The surface this antibody covered was centred on a helix carrying a phenylalanine, small residues and a pair of lysines. Around it lay the end of a second helix and several loops, mixing hydrophobic and acidic side chains. The target was an HMA domain-containing protein from Pseudomonadota.

Target sequence: MKTRTFIAALSLGALSIGQTWAAQTIKMQVDGLVCAFCGSAIEKKLRSNAATDDVLVSLEHKIVALSLKDGQDLADDLLRKQITDAGYLVKSIERVPDTLDSLRAGLKAR

Starting antibody Fv: VH: QVQLVQSGSEVKKPGASVTVSCKASGYNFENSFIHWVRQAPGQGLEWIGWIYIDIDLKNYGQKFEDRVSMTRETSISTAYMELRSLRSDDTAVYYCLTVYIDAGRLIDYWGQGTLVTVSS VL: DIQMTQSPSTLSASVGDRVTITCRASQTISSFLAWYQQKPGKAPNILIYKASILQNGVPARFSGGGSGTEFTLTISGLQPDDFATYYCQQRYSDSTTFGQGTKVEIK

This is the structural model for those sequences.
């Protein structure tokens, strides 16, 4: 005998109530961030993606991070292509639980 | 091979406008910055502004914000700088330079310069 | 705007000398500084970016140092081709700025 249905009564309610769930943040380590205007260009390109909510560029730490709109994602291959097509090198891409504001504060304190 | 070829010298009267062109070749023009820099006779280098070609993103020096326009025509790999309301202290050699990143390294290359003379 | 001040304004030197040019920023620019060489009647050529990274093709006798607000360009073993004017440029802000220049003359 198979128990086939325990309806997770949380499925819809959890999504609407979980308001403090970790922001979907993609953090990238990028080589070639040797000028402020270089960073401004990357930022504007990443903001052109429909899924992008906000962007952070740290010249000092060689970090490019973006937050995603609710329920959306961007493929690693797309992000690598956008950045490498502009001539930069992507050293790593990772999804982190931090918000962009949390990352800004942490990088500034370093 | 990277090359920037600028338009020829100009003689203008005070109050006129000038447009200097900068034709690029030998690299991916769209994924680059064009900066404009001038040098008055016997003086140092003065940054005017930059344009990022791909998305038409611009930043002008505060001194020039009200008088300068930077544009591009990507189909012919050409950037333009217009300086309006010319006065005698605008007499200078005007340079374009391309700045871009290639495999994580900076490329920075200058045009030959364009002399603009403003005299009554 | 971030102001860049070079010293000295003019420097007299002989072939073989070691020369040092200083660039000071009005506020921290971390390490986002470039050095240019310009010969009379010619456009500038970049020598160094990010304070210490030599551009490809630049002779090893050129070196850059410093961070924050104080930076140096050093030429070890000055050659005849090195008599020129040198400019620093900050690239820390979107509105980049140049130093006023240092002329290196033959003694």
């Amino acid at each position: 005998m198979k128990t086939r249905t325990f309806i997770a009564a949380l499925s819809l309610g959890a999504l609407s109530i979980g308001q403090t769930w970790a922001a979907q943040t993609i953090k990238m380590q990028v080589d070639g961030l040797v000028c402020a205007f270089c960073g401004s260009a990357i930022e504007k390109k990443l903001r052109s993606n429909a899924a992008t909510d906000d962007v952070l560029v740290s010249l000092e730490h060689k970090i490019v991070a973006l937050s995603l709109k609710d329920g959306q994602d961007l493929a690693d291959d797309l992000l690598r292509k956008q950045i490498t097509d502009a001539g930069y090198l992507v050293k790593s891409i990772e999804r982190v639980p931090d918000t962009l504001d949390s990352l800004r504060a942490g990088l500034k304190a370093r | 091979q990277v090359q920037l070829v600028q338009s020829g010298s100009e003689v203008k009267k005070p109050g006129a406008s000038v447009t200097v062109s900068c034709k690029a070749s030998g690299y991916n023009f769209e994924n680059s910055f064009i900066h404009w820099v001038r040098q008055a006779p016997g003086q140092g280098l003065e940054w005017i502004g930059w344009i990022y070609i791909d998305i038409d993103l611009k930043n002008y020096g505060q001194k020039f914000e009200d008088r300068v326009s930077m544009t591009r025509e990507t189909s012919i790999s050409t950037a333009y700088m217009e300086l309006r309301s010319l006065r005698s202290d605008d007499t200078a050699v005007y340079y374009c330079l391309t700045v871009y990143i290639d495999a994580g390294r900076l490329i920075d290359y200058w045009g030959q310069g364009t002399l603009v003379t403003v005299s009554s | 705007d971030i102001q860049m001040t070079q010293s000295p304004s003019t420097l007299s030197a002989s072939v073989g000398d070691r020369v040092t040019i200083t660039c000071r920023a009005s506020q921290t620019i971390s390490s986002f500084l470039a050095w240019y060489q310009q010969k009379p009647g010619k456009a500038p050529n970049i020598l160094i970016y990010k304070a210490s990274i030599l551009q490809n093709g630049v002779p090893a006798r050129f070196s850059g140092g410093g961070s924050g607000t104080e930076f140096t360009l050093t030429i070890s073993g000055l050659q005849p081709d090195d008599f020129a004017t040198y400019y620093c440029q900050q690239r820390y802000s979107d509105s980049t700025t140049f130093g006023q220049g240092t002329k290196v003359e033959i003694k």

Every structure and every effect on binding described here came from computation, not experiment. Residues are numbered sequentially along each chain, without an antibody numbering scheme, and the binder's are marked heavy or light. Each mutant was made from the best design so far, the baseline, and compared with it.

For heavy D102P, binding was expected to fall. This CDR-H3 position only grazed target G87, as either aspartate or proline. The losses appeared elsewhere: heavy N31, heavy L106 and light F32 stopped packing against target A86, V34 and E60, respectively. Proline restricts the backbone, so it may have reshaped the loop and shifted how the antibody sat.

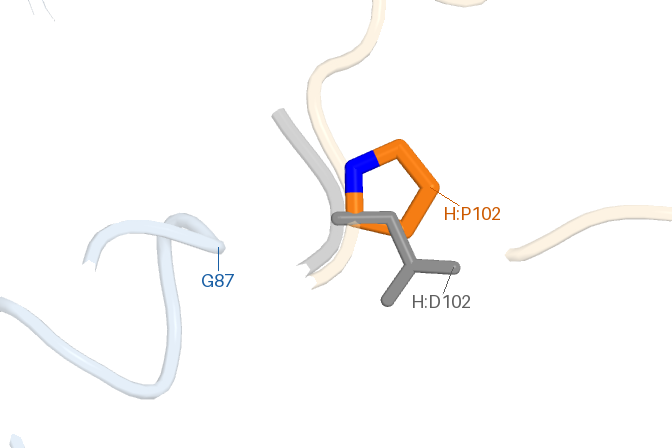
Heavy D102P beside target G87, with the old side chain in gray, the new one in orange and the target in blue. Each close-up shows one of several predicted models, with close polar atoms joined by dashes; a bond that most other predictions lack is treated as absent in the text.

Light D94L came next, and the predicted verdict was a large loss. In CDR-L3, the aspartate had hydrogen-bonded to target S40 and the backbone of target F37. A leucine side chain can make neither bond, which probably explains why the mutant could not be placed reliably on the target.

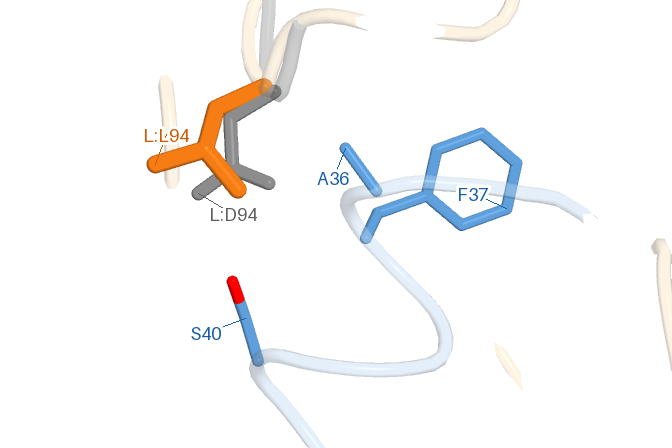
Light D94L laid onto the baseline pose, with target A36, F37 and S40.

With light R91N in place, the binder was predicted to fall far short of the baseline. This CDR-L3 arginine had rested against target C35 while its backbone hydrogen-bonded to that of target A36. Asparagine could in principle keep a backbone bond, yet the mutant's binding position was uncertain, suggesting that the long side chain mattered too.

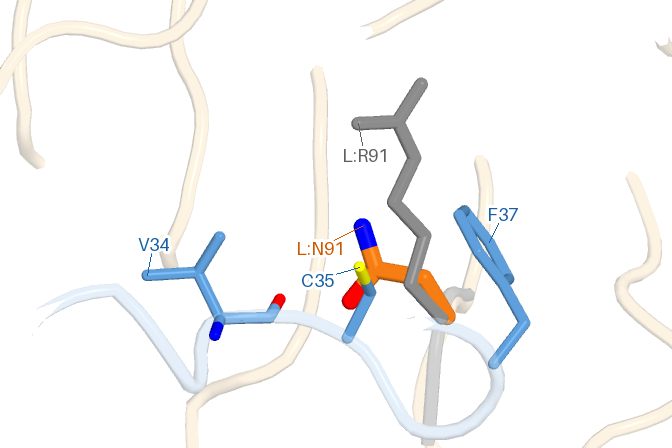
Light R91N laid onto the baseline pose, with target V34, C35 and F37.

The heavy H35V mutant's predicted affinity stayed about level with the baseline. The CDR-H1 histidine had pressed against target F37, which the smaller valine only brushed. Meanwhile, light K50 left target V34 and sat near the like-charged target K62. The histidine's contact seemed dispensable, but the swap offered no advantage and was not kept.

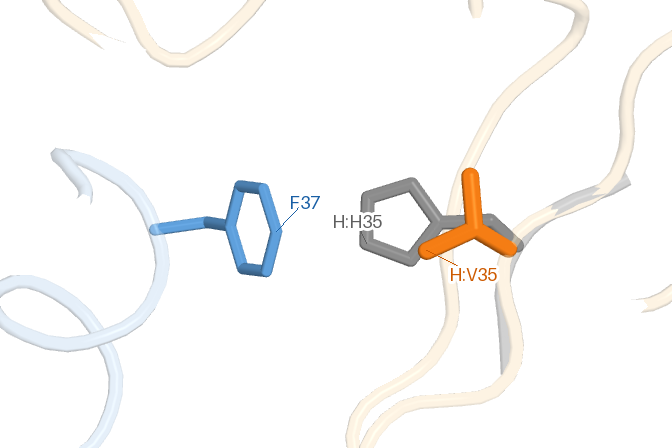
Heavy H35V beside target F37.

When heavy V99S was made, modelled binding was far poorer. This CDR-H3 valine had been part of the pocket around target F37, and with serine no convincing complex emerged. A small hydroxyl side chain was presumably a poor replacement for hydrocarbon next to an aromatic ring.

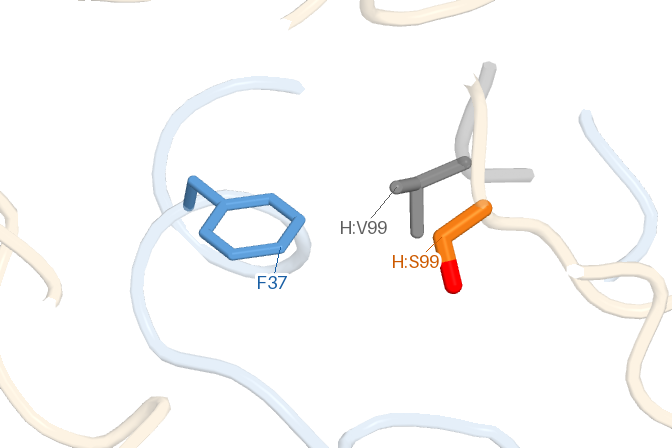
Heavy V99S laid onto the baseline pose, with target F37.

Heavy H35K behaved in the prediction as a severely compromised binder. Histidine had touched target F37, whereas the lysine mutant had no dependable placement. Since valine had been tolerated here, losing the histidine was unlikely to be the problem. More plausibly, a long, charged side chain did not suit the hydrophobic pocket.

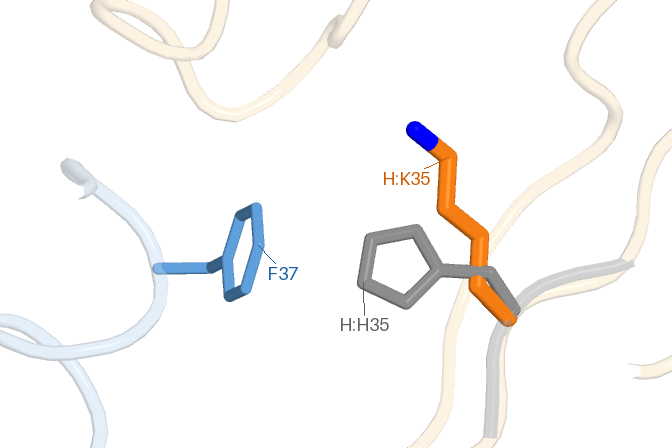
Heavy H35K laid onto the baseline pose, with target F37.

For light D94T, binding was expected to drop sharply. Threonine can form hydrogen bonds, but the aspartate's links to target S40 and the F37 backbone gave way to an uncertain complex. Taken with the leucine result, this suggested that polarity alone was not enough, and that the site favored the carboxylate's charge or geometry.

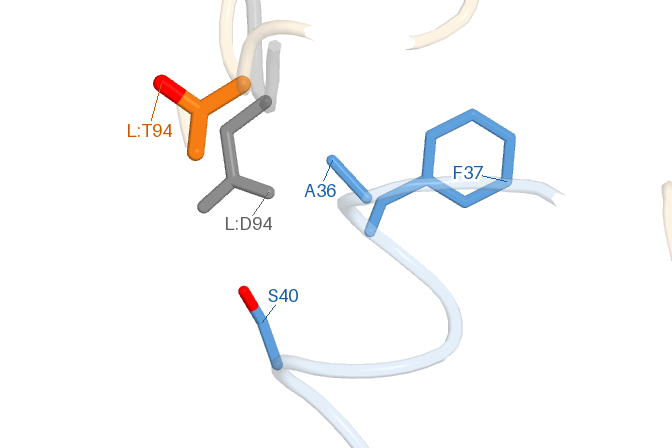
Light D94T laid onto the baseline pose, with target A36, F37 and S40.

On heavy L106P, the computed verdict was a gain, and this mutant became the baseline. The CDR-H3 proline lay against target V34, just as leucine had. Elsewhere, light Y49 and light K50 lost touch with V34, light T96 left target F37, and light K50 approached the positive target K62. These contacts did not explain the improvement, although proline may have stiffened the loop in a useful shape.

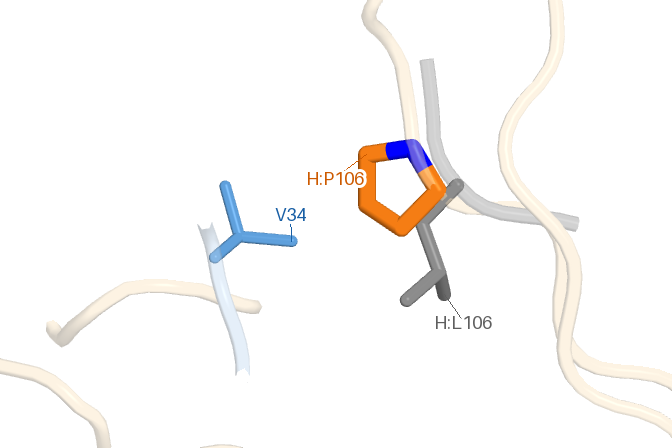
Heavy L106P beside target V34.

With heavy D108A added, the binder was predicted to do far worse than the new baseline. This aspartate had no lasting contact with the target, so direct contacts could not explain why the alanine mutant lacked a clear binding position. An aspartate at the base of CDR-H3 often supports the loop's shape, and this one may have done so.

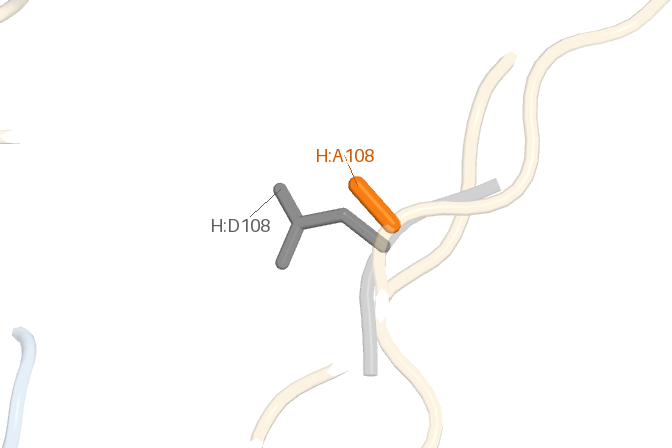
Heavy D108A laid onto the baseline pose, with no target residue close enough to draw.

Light D94T was tried again, now in the design carrying heavy L106P, and its predicted affinity sank far below the baseline. Here the aspartate had hydrogen-bonded only to target S40, yet threonine again left the complex poorly defined. The preference for aspartate had apparently survived the change in CDR-H3.

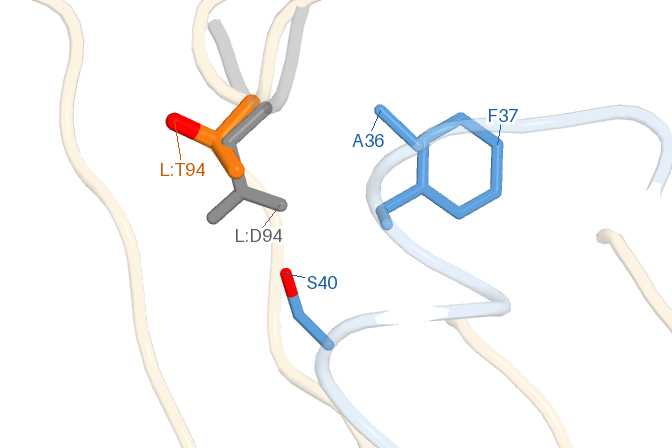
Light D94T laid onto the baseline pose, near target A36, F37 and S40.

When light Y92R was made, modelled binding was better, and the swap joined heavy L106P in the baseline. The CDR-L3 tyrosine had only skimmed target A36 and L59. Arginine formed a salt bridge with target E60, and light S30 gained a hydrogen bond to the same glutamate. A long, positive side chain seemed to make better use of this acidic edge of the site.

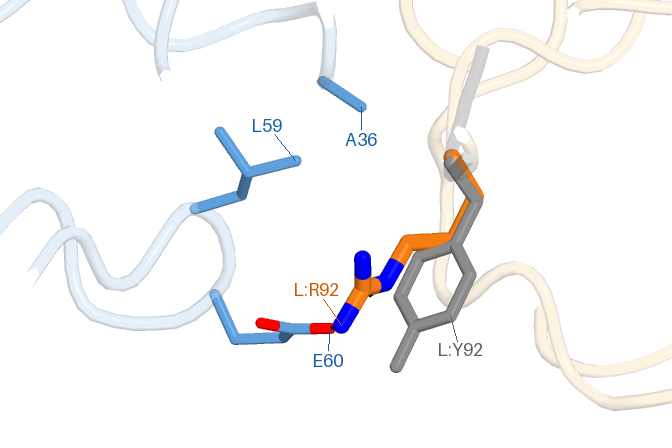
Light Y92R with target A36, L59 and E60.

Heavy F33V came out of the calculation as a much weaker binder. The CDR-H1 phenylalanine had spanned target F37, C38 and A41 on the central helix, while valine kept no consistent contact. Both side chains are hydrophobic, so the ring's reach and broad face were probably what counted.

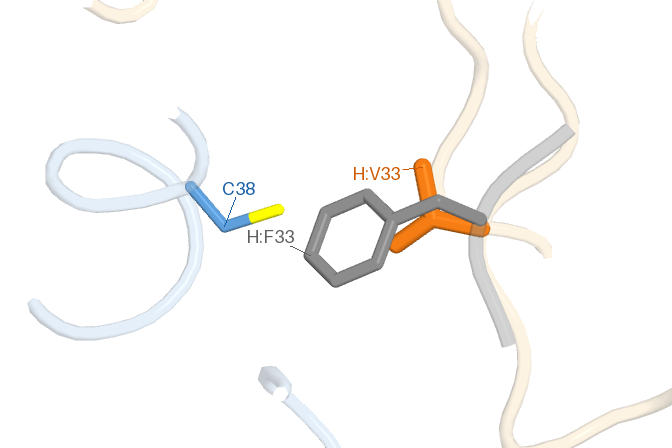
Heavy F33V beside target C38, with the old binder laid onto the new pose.

For heavy N31Y, binding was expected to rise, and the swap was carried into the baseline. The CDR-H1 asparagine had hydrogen-bonded to the backbone of target D85 and touched target A86. Tyrosine gave up that bond and lay across both residues. The wider packing may have outweighed a hydrogen bond that water could also supply.

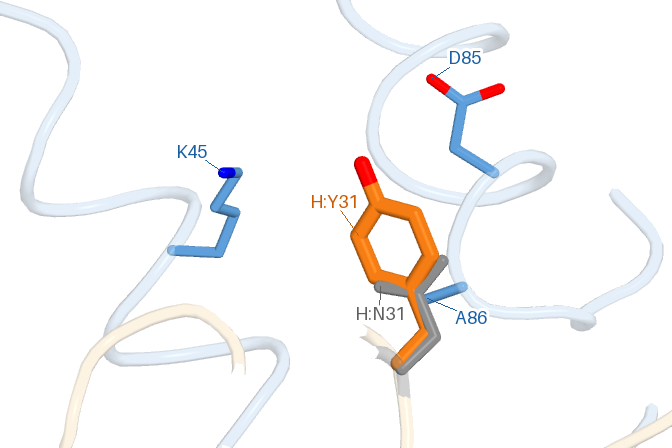
Heavy N31Y with target K45, D85 and A86.

Light S93W followed, and the predicted verdict was a steep loss. The CDR-L3 serine had made only glancing contact with target A36, and the tryptophan mutant yielded no trustworthy complex. Such a bulky ring may have crowded the interface or distorted a loop whose neighboring residues were engaged with the target.

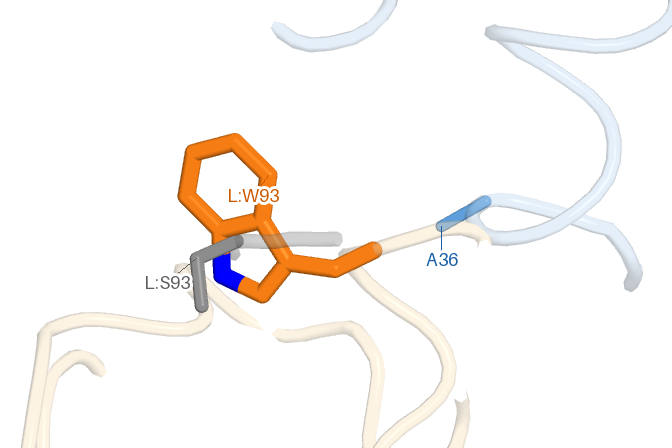
Light S93W beside target A36.

With light R92M in place, the binder was predicted to trail the baseline by a wide margin. The salt bridge to target E60 disappeared, and methionine merely brushed target A36 and F37. Methionine is long and flexible but uncharged. With tyrosine also inferior here, this pointed to charge as the source of arginine's advantage.

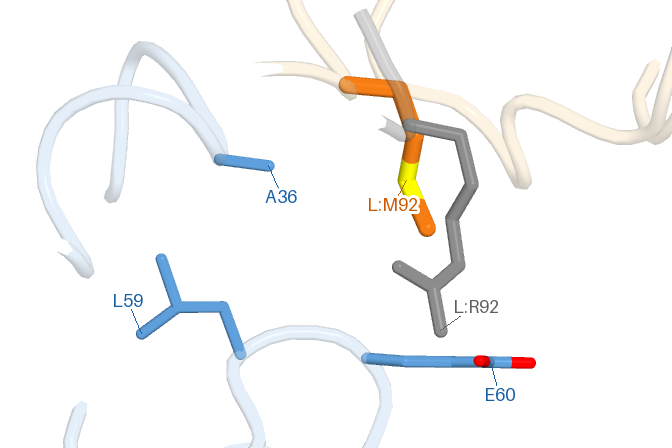
Light R92M with target A36, L59 and E60.

The best design overall was heavy N31Y + heavy L106P + light Y92R. It was predicted to bind far better than the starting antibody, and its interface was modelled with confidence.

Final sequence: VH: QVQLVQSGSEVKKPGASVTVSCKASGYNFEYSFIHWVRQAPGQGLEWIGWIYIDIDLKNYGQKFEDRVSMTRETSISTAYMELRSLRSDDTAVYYCLTVYIDAGRPIDYWGQGTLVTVSS VL: DIQMTQSPSTLSASVGDRVTITCRASQTISSFLAWYQQKPGKAPNILIYKASILQNGVPARFSGGGSGTEFTLTISGLQPDDFATYYCQQRRSDSTTFGQGTKVEIK

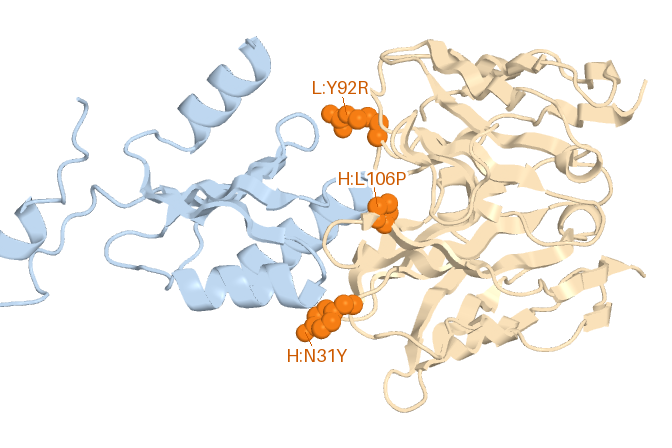
The whole final complex, with the target in pale blue, the binder in pale orange and the side chains that differ from the start as orange spheres.

Taken together, the predictions favored a largely hydrophobic pocket around target F37 and its helix, with a broad aromatic ring at heavy 33 and a nonpolar side chain at heavy 99. Heavy 35 accepted histidine or valine. In CDR-L3, they favored arginine at light 91 against target C35, a positive charge at light 92 for target E60, and aspartate at light 94 for target S40 and the F37 backbone. Tyrosine suited heavy 31 over target D85 and A86, and proline suited heavy 106 beside target V34. The salt bridge from heavy D54 to target K45 and the backbone bonds from heavy A103 and G104 to target G87 appeared in both the starting and final designs, though those positions were never swapped.

The predictions argued against putting lysine or serine into the pocket for target F37, shrinking heavy F33, adding bulk at light 93, or removing the charged side chains of CDR-L3. They also called for care with CDR-H3 residues that made little or no contact with the target, favoring aspartate over proline at heavy 102 and over alanine at heavy 108.